Fitting a nanobody to a bacterial ABM domain

The surface this nanobody covered on its target, a bacterial ABM domain-containing protein, spanned a helical stretch, the loop after it and nearby strand residues. It offered greasy side chains mixed with polar groups. All structures and binding outcomes here came from computation, not measurement.

Target sequence: MNELAAVIPFRAKAGSGEEVARLIASALPHVEDEAGTTTWLVLRSEADPDLIFLVDLFANPESRNAHMSGQAAKLILANVPPLLAESPSIHPATIVARKPASGRGDR

Starting nanobody: QLQLVESGGGLVQAGGSLRLSCTASGSVLVIGWFRQGPGKEREFVAYIFLNDGSTYYADSVKGRFTISRDNAKNTLYLQMNSLKSEDTAVYYCAASKPEQIFHIVWGKGTRVTVSS

In silico complex, binder last:
Amino acid sequence: MNELAAVIPFRAKAGSGEEVARLIASALPHVEDEAGTTTWLVLRSEADPDLIFLVDLFANPESRNAHMSGQAAKLILANVPPLLAESPSIHPATIVARKPASGRGDR
Amino acid sequence: QLQLVESGGGLVQAGGSLRLSCTASGSVLVIGWFRQGPGKEREFVAYIFLNDGSTYYADSVKGRFTISRDNAKNTLYLQMNSLKSEDTAVYYCAASKPEQIFHIVWGKGTRVTVSS
Repeated sequence: MNELAAVIPFRAKAGSGEEVARLIASALPHVEDEAGTTTWLVLRSEADPDLIFLVDLFANPESRNAHMSGQAAKLILANVPPLLAESPSIHPATIVARKPASGRGDR
Repeated sequence: QLQLVESGGGLVQAGGSLRLSCTASGSVLVIGWFRQGPGKEREFVAYIFLNDGSTYYADSVKGRFTISRDNAKNTLYLQMNSLKSEDTAVYYCAASKPEQIFHIVWGKGTRVTVSS
């Protein structure tokens, strides 16, 4: 089984980074219902607090496609765009290397 | 290149109705409406996902506004009933393509004014 990824940088309007990050993170309960979304990270750049990264891992291509039309994506589309300085681009990606998490006890 | 053209805005009395239209010139996955009232930030109104027909509404418009599409899938309607002065805004059609769902393309907007 080949896991896949997506990386999405969100450029918030000046001073809106904390709110954008909070709004994206509010989708977490919906992501928890997505068995095929295996990792979902909302990251705030330390160097630029108005730059937020969403880094997602998926079990397969079908799971990535389902996520992009799921409830988490719908919530983000409804709430986040007015706070952005520019439209984000989705960067689909393959995984070249990964150190497995300690999720056997640390999840 | 995705382009969006709105129409149907105008002046209407409180309690009245108005229907907005949006025509898209390309493939879309999600299409809907945002609005910007005087002195306010642009806010979400409604959208429809064209792959499964699901709809989503802002709480402030639930039960009063209905989003729908025609058989061609590239024309979207917003039926606005029981209009209130708070609904006065420029209404923007907004859409995204299947491959870049978070990249929103905006229309130019159509003005709705609700008079008391």

Residues are numbered sequentially along each chain, not by an antibody scheme. Each trial began from the working design, the best one up to that point.

Trial 1 made the change F49W, where the nanobody's phenylalanine rested against target S69, K74 and L77. Predicted binding surpassed that of the starting design, and the variant became the working design. Tryptophan met the same residues, while binder I101 lost contact with target L77. The larger ring probably covered this patch more fully.

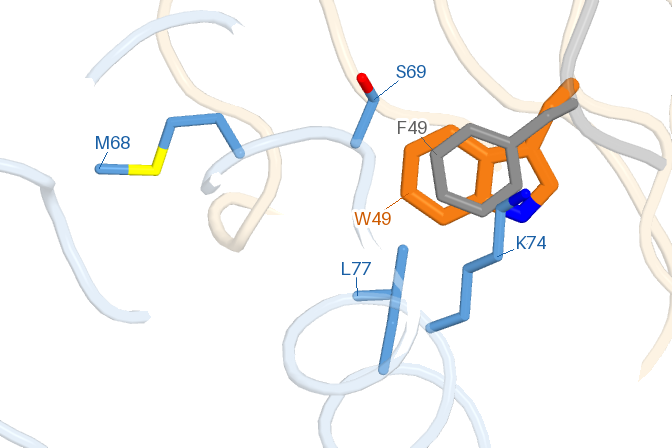
F49W beside target M68, S69, K74 and L77, with the old side chain gray, the new one orange and target residues blue. Dashes in these pictures mark polar contacts in a single prediction; the text follows the consensus of the predictions, so the two can differ.

Trial 2 tried P98Y, at a proline with no lasting target contact. Predicted affinity stayed about the same, so proline remained. Tyrosine found no steady partner either, suggesting that this position contributed little to the interface.

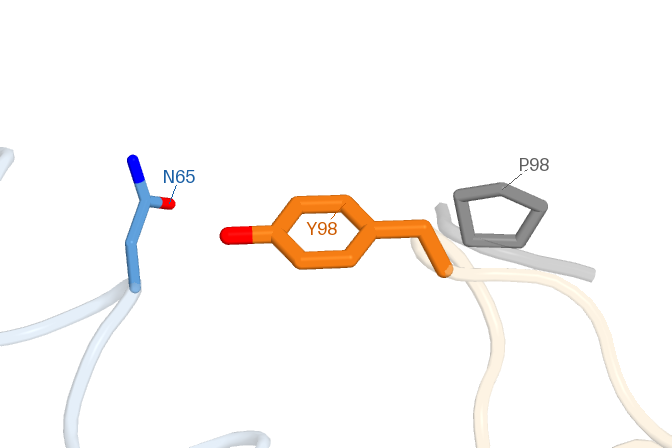
P98Y, shown with target N65.

Trial 3, Y47I, replaced a tyrosine lying against target L77. The expected effect on affinity was severely detrimental, and the change was dropped. The variant could not be placed reliably on the target. A shorter, branched side chain may have lacked the ring's reach.

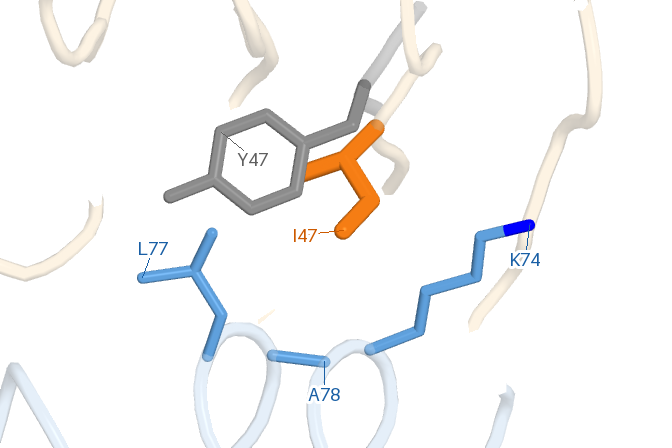
Y47I beside target K74, L77 and A78.

Trial 4, F102W, enlarged a ring nestled among target F10, I76, L77, P88 and I90. Modelled binding trailed that of the working design. Tryptophan lost target F10, and binder Q100 lost its hold on target S89 and I90, including a hydrogen bond. The double ring was probably too bulky to fit without disturbing its neighbors.

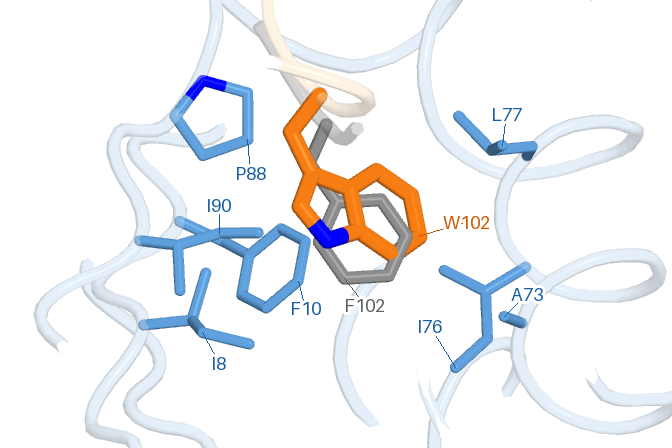
F102W among target F10, I76, L77, P88 and I90.

Trial 5, N51D, put a negative charge where asparagine grazed target S69. Predicted affinity went down. Aspartate grazed the same serine, so the contacts did not explain the loss.

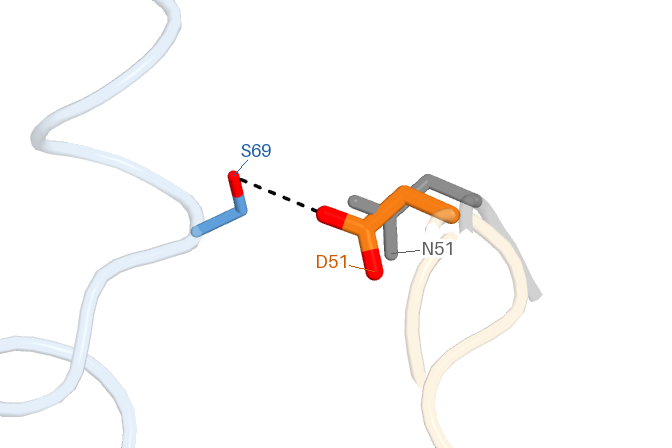
N51D beside target S69.

Trial 6, V30I, lengthened a valine that touched target L77. The computed effect on affinity was detrimental. Isoleucine kept that contact, but binder F102 lost target F10. The extra carbon may have nudged the surrounding side chains out of place.

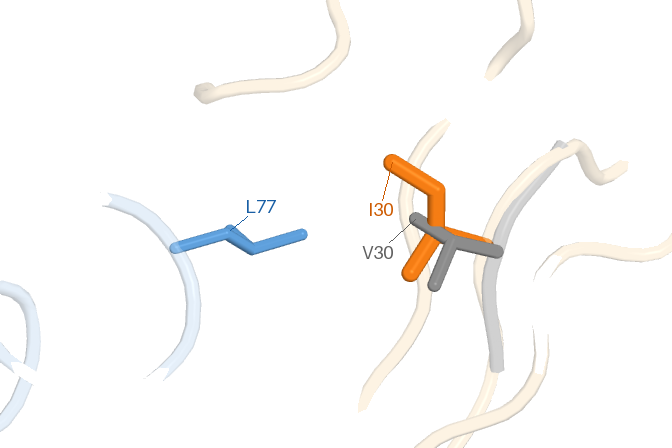
V30I beside target L77.

Trial 7, S96M, replaced a serine that only brushed target L77. Predicted binding fell short of the working design's. Methionine settled against that leucine, and binder W49 and F102 gained target M68 and A73, respectively. However, binder Q100 let go of target S89 and I90, a loss that may have outweighed the added packing.

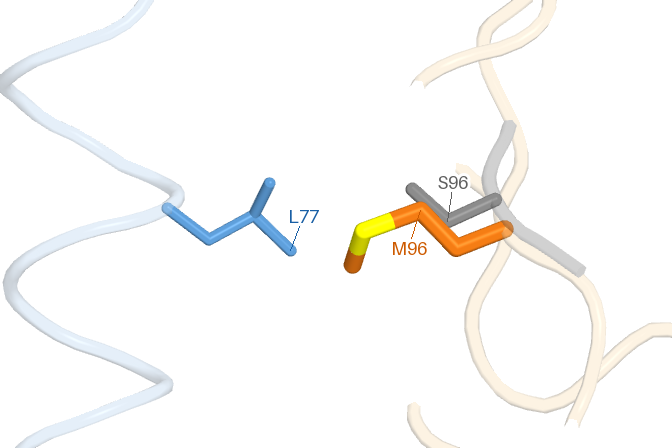
S96M beside target L77.

Trial 8, Y47V, returned to the tyrosine on target L77. Predicted affinity dropped sharply, and no dependable binding arrangement emerged. Both isoleucine and valine had now fared badly here, suggesting that the position needed the size of tyrosine, or perhaps its hydroxyl, beyond simple greasiness.

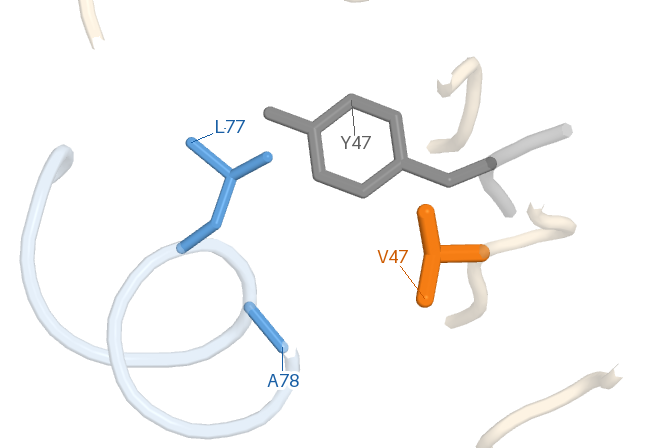
Y47V beside target L77 and A78.

Trial 9, I101V, trimmed a side chain resting on target M68. The expected effect on affinity was beneficial, and the change joined F49W in the working design. Valine kept the methionine contact, while binder F102 traded target L77 for A73. The smaller neighbor may have let that ring settle more comfortably.

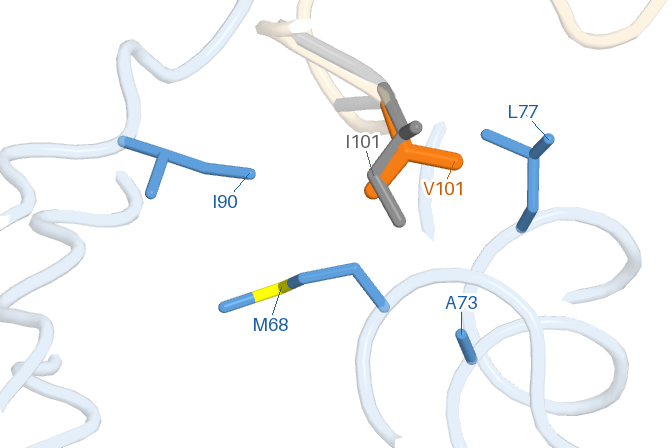
I101V with target M68, A73, L77 and I90.

Trial 10 combined W49F and E99D. The tryptophan covered target S69, A73, K74 and L77, while the glutamate had no steady partner. Modelled binding trailed that of the working design. Phenylalanine lost target A73, aspartate skimmed target I90, and binder F102 regained target L77. Given trial 1, the smaller ring was the likely cause, though E99D was never tested alone.

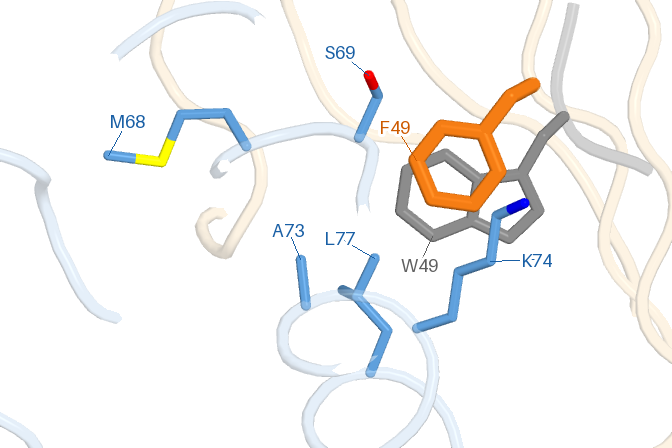
W49F beside target S69, A73, K74 and L77.

Trial 11 paired Q100V with I104N. The glutamine touched target S89 and I90 and hydrogen-bonded to the latter's backbone. The isoleucine lay against target L77 and P81, its own backbone bonding to target S87. Predicted affinity fell steeply, and the complex could not be modelled with confidence. Valine's side chain cannot hydrogen-bond and asparagine suits a greasy patch poorly, so either change could have been responsible.

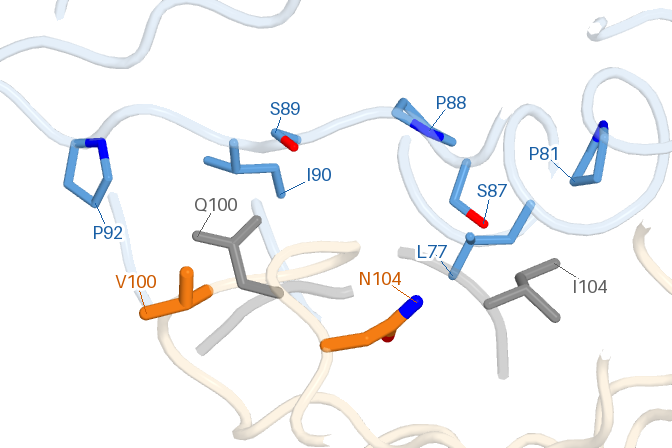
Q100V and I104N with target L77, P81, S87, S89 and I90.

Trial 12 made W49Y and Q100L, altering the ring over target S69, A73, K74 and L77 and the glutamine bonded to target I90. The computed effect on affinity was strongly detrimental, with no trustworthy structure to inspect. A smaller ring and a missing hydrogen bond were both plausible causes.

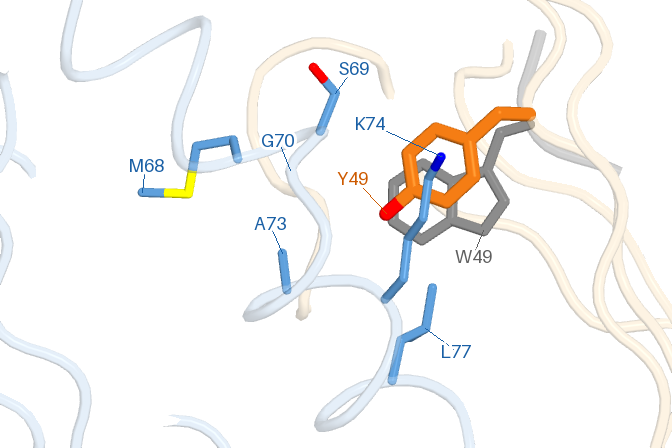
W49Y beside target S69, A73, K74 and L77.

Trial 13 combined V30I and F102K. The valine touched target L77, and the phenylalanine sat among target I8, F10, A73, I76, P88 and I90. Predicted binding lagged far behind the working design's, and the nanobody's placement became uncertain. V30I had already been unfavorable alone, and a charged lysine in a hydrophobic pocket probably added to the damage.

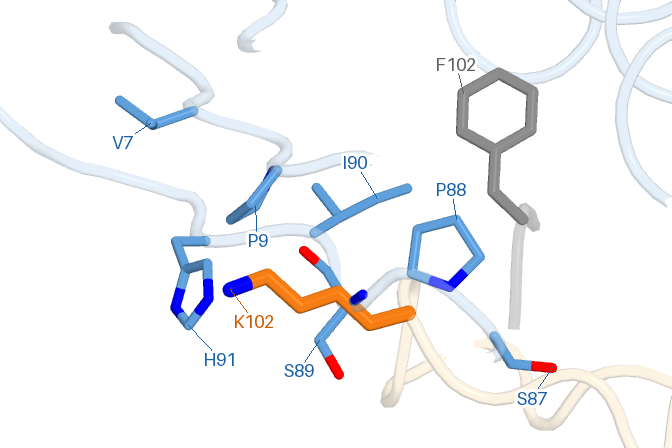
F102K, laid onto the earlier design's pose, with target V7, P9, P88 and I90.

Trial 14, Q100E, changed only the glutamine that held target S89 and I90. Predicted affinity went down. Glutamate merely brushed target P88, S89 and I90, and the hydrogen bond vanished. Although similar in shape, glutamate lacks the amide hydrogens that glutamine probably offered to the target's backbone carbonyl.

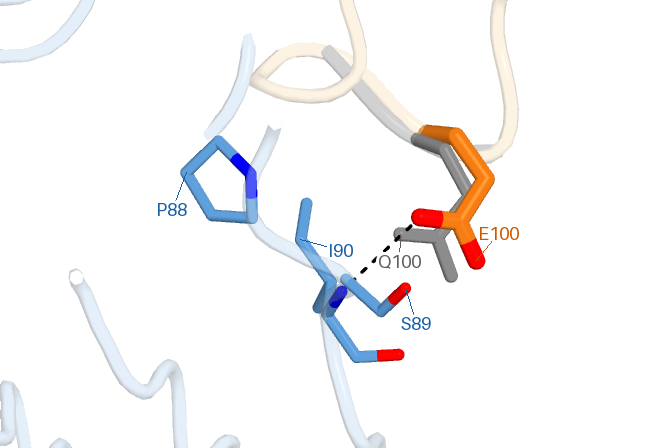
Q100E beside target P88, S89 and I90.

Trial 15 paired F102Y, in the pocket around target F10 and I76, with H103A, at a histidine resting on target S87. The expected effect on affinity was beneficial, and both changes entered the working design. Tyrosine kept the pocket contacts except target I8, while alanine only grazed target S87 and P88. These contacts did not explain the gain, and neither change could be credited alone.

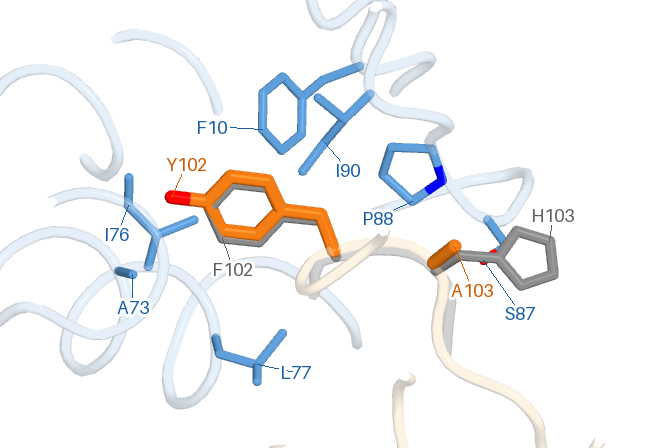
F102Y and H103A with target F10, A73, I76, S87, P88 and I90.

Trial 16 made A103H and I104L. The alanine skimmed target S87 and P88, while the isoleucine touched target L77 and P81 and bonded through its backbone to S87. Predicted binding surpassed that of the working design, and both changes were kept. Leucine preserved the isoleucine's contacts. The restored histidine lay against target S87 and P88 and hydrogen-bonded to S89 and the backbone of P88. That closer pairing with the loop may explain the gain, although leucine's different shape could have helped.

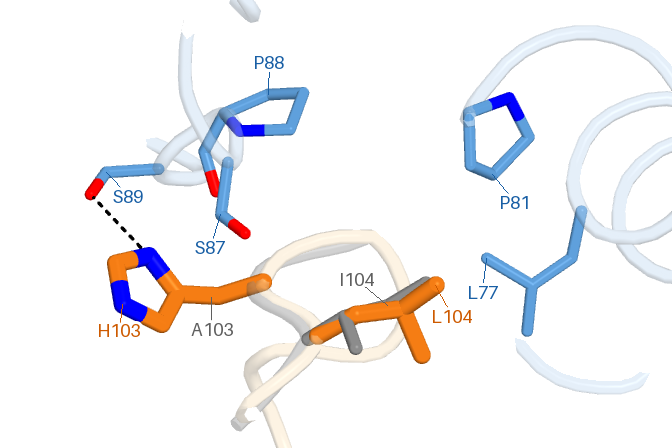
A103H and I104L with target L77, P81, S87, P88 and S89.

This variant was the best overall. It carried F49W, I101V, F102Y and I104L, and was predicted to bind far better than the starting nanobody.

Final nanobody: QLQLVESGGGLVQAGGSLRLSCTASGSVLVIGWFRQGPGKEREFVAYIWLNDGSTYYADSVKGRFTISRDNAKNTLYLQMNSLKSEDTAVYYCAASKPEQVYHLVWGKGTRVTVSS

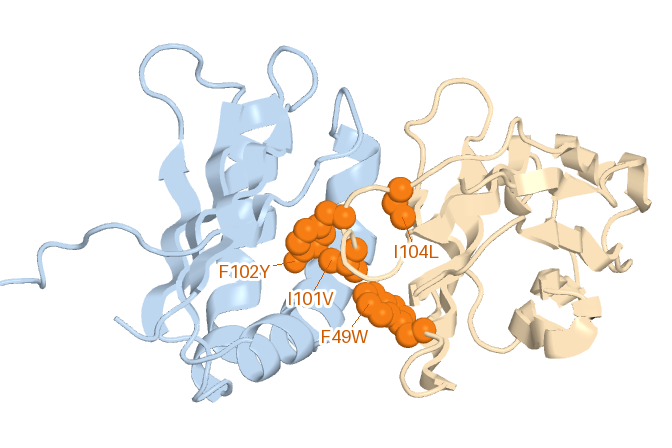
The whole final complex, with the target pale blue, the binder pale orange and side chains that differ from the start as orange spheres.

Against the target's helical stretch, the predictions favored broad aromatic rings: binder Y47 on target L77 and A78, and binder W49 across target S69, A73, K74 and L77. In the final model, polar residues bordered this patch, with binder D52 forming a salt bridge to target K74 and binder N51 hydrogen-bonding to target S69. The pocket around target F10 and I76 suited a single aromatic ring at binder position 102, tyrosine in the best design.

Along the target's loop, the predictions favored hydrogen bonds, with glutamine at binder position 100 and histidine at 103, accompanied by a hydrophobic leucine at 104. They preferred valine to isoleucine at binder positions 30 and 101. The changes they argued against were small branched residues at 47, extra bulk at 96, tryptophan or probably lysine at 102, and negative charge at 51 or 100. Added packing did not pay when it came with the loss of the hydrogen bond to target I90.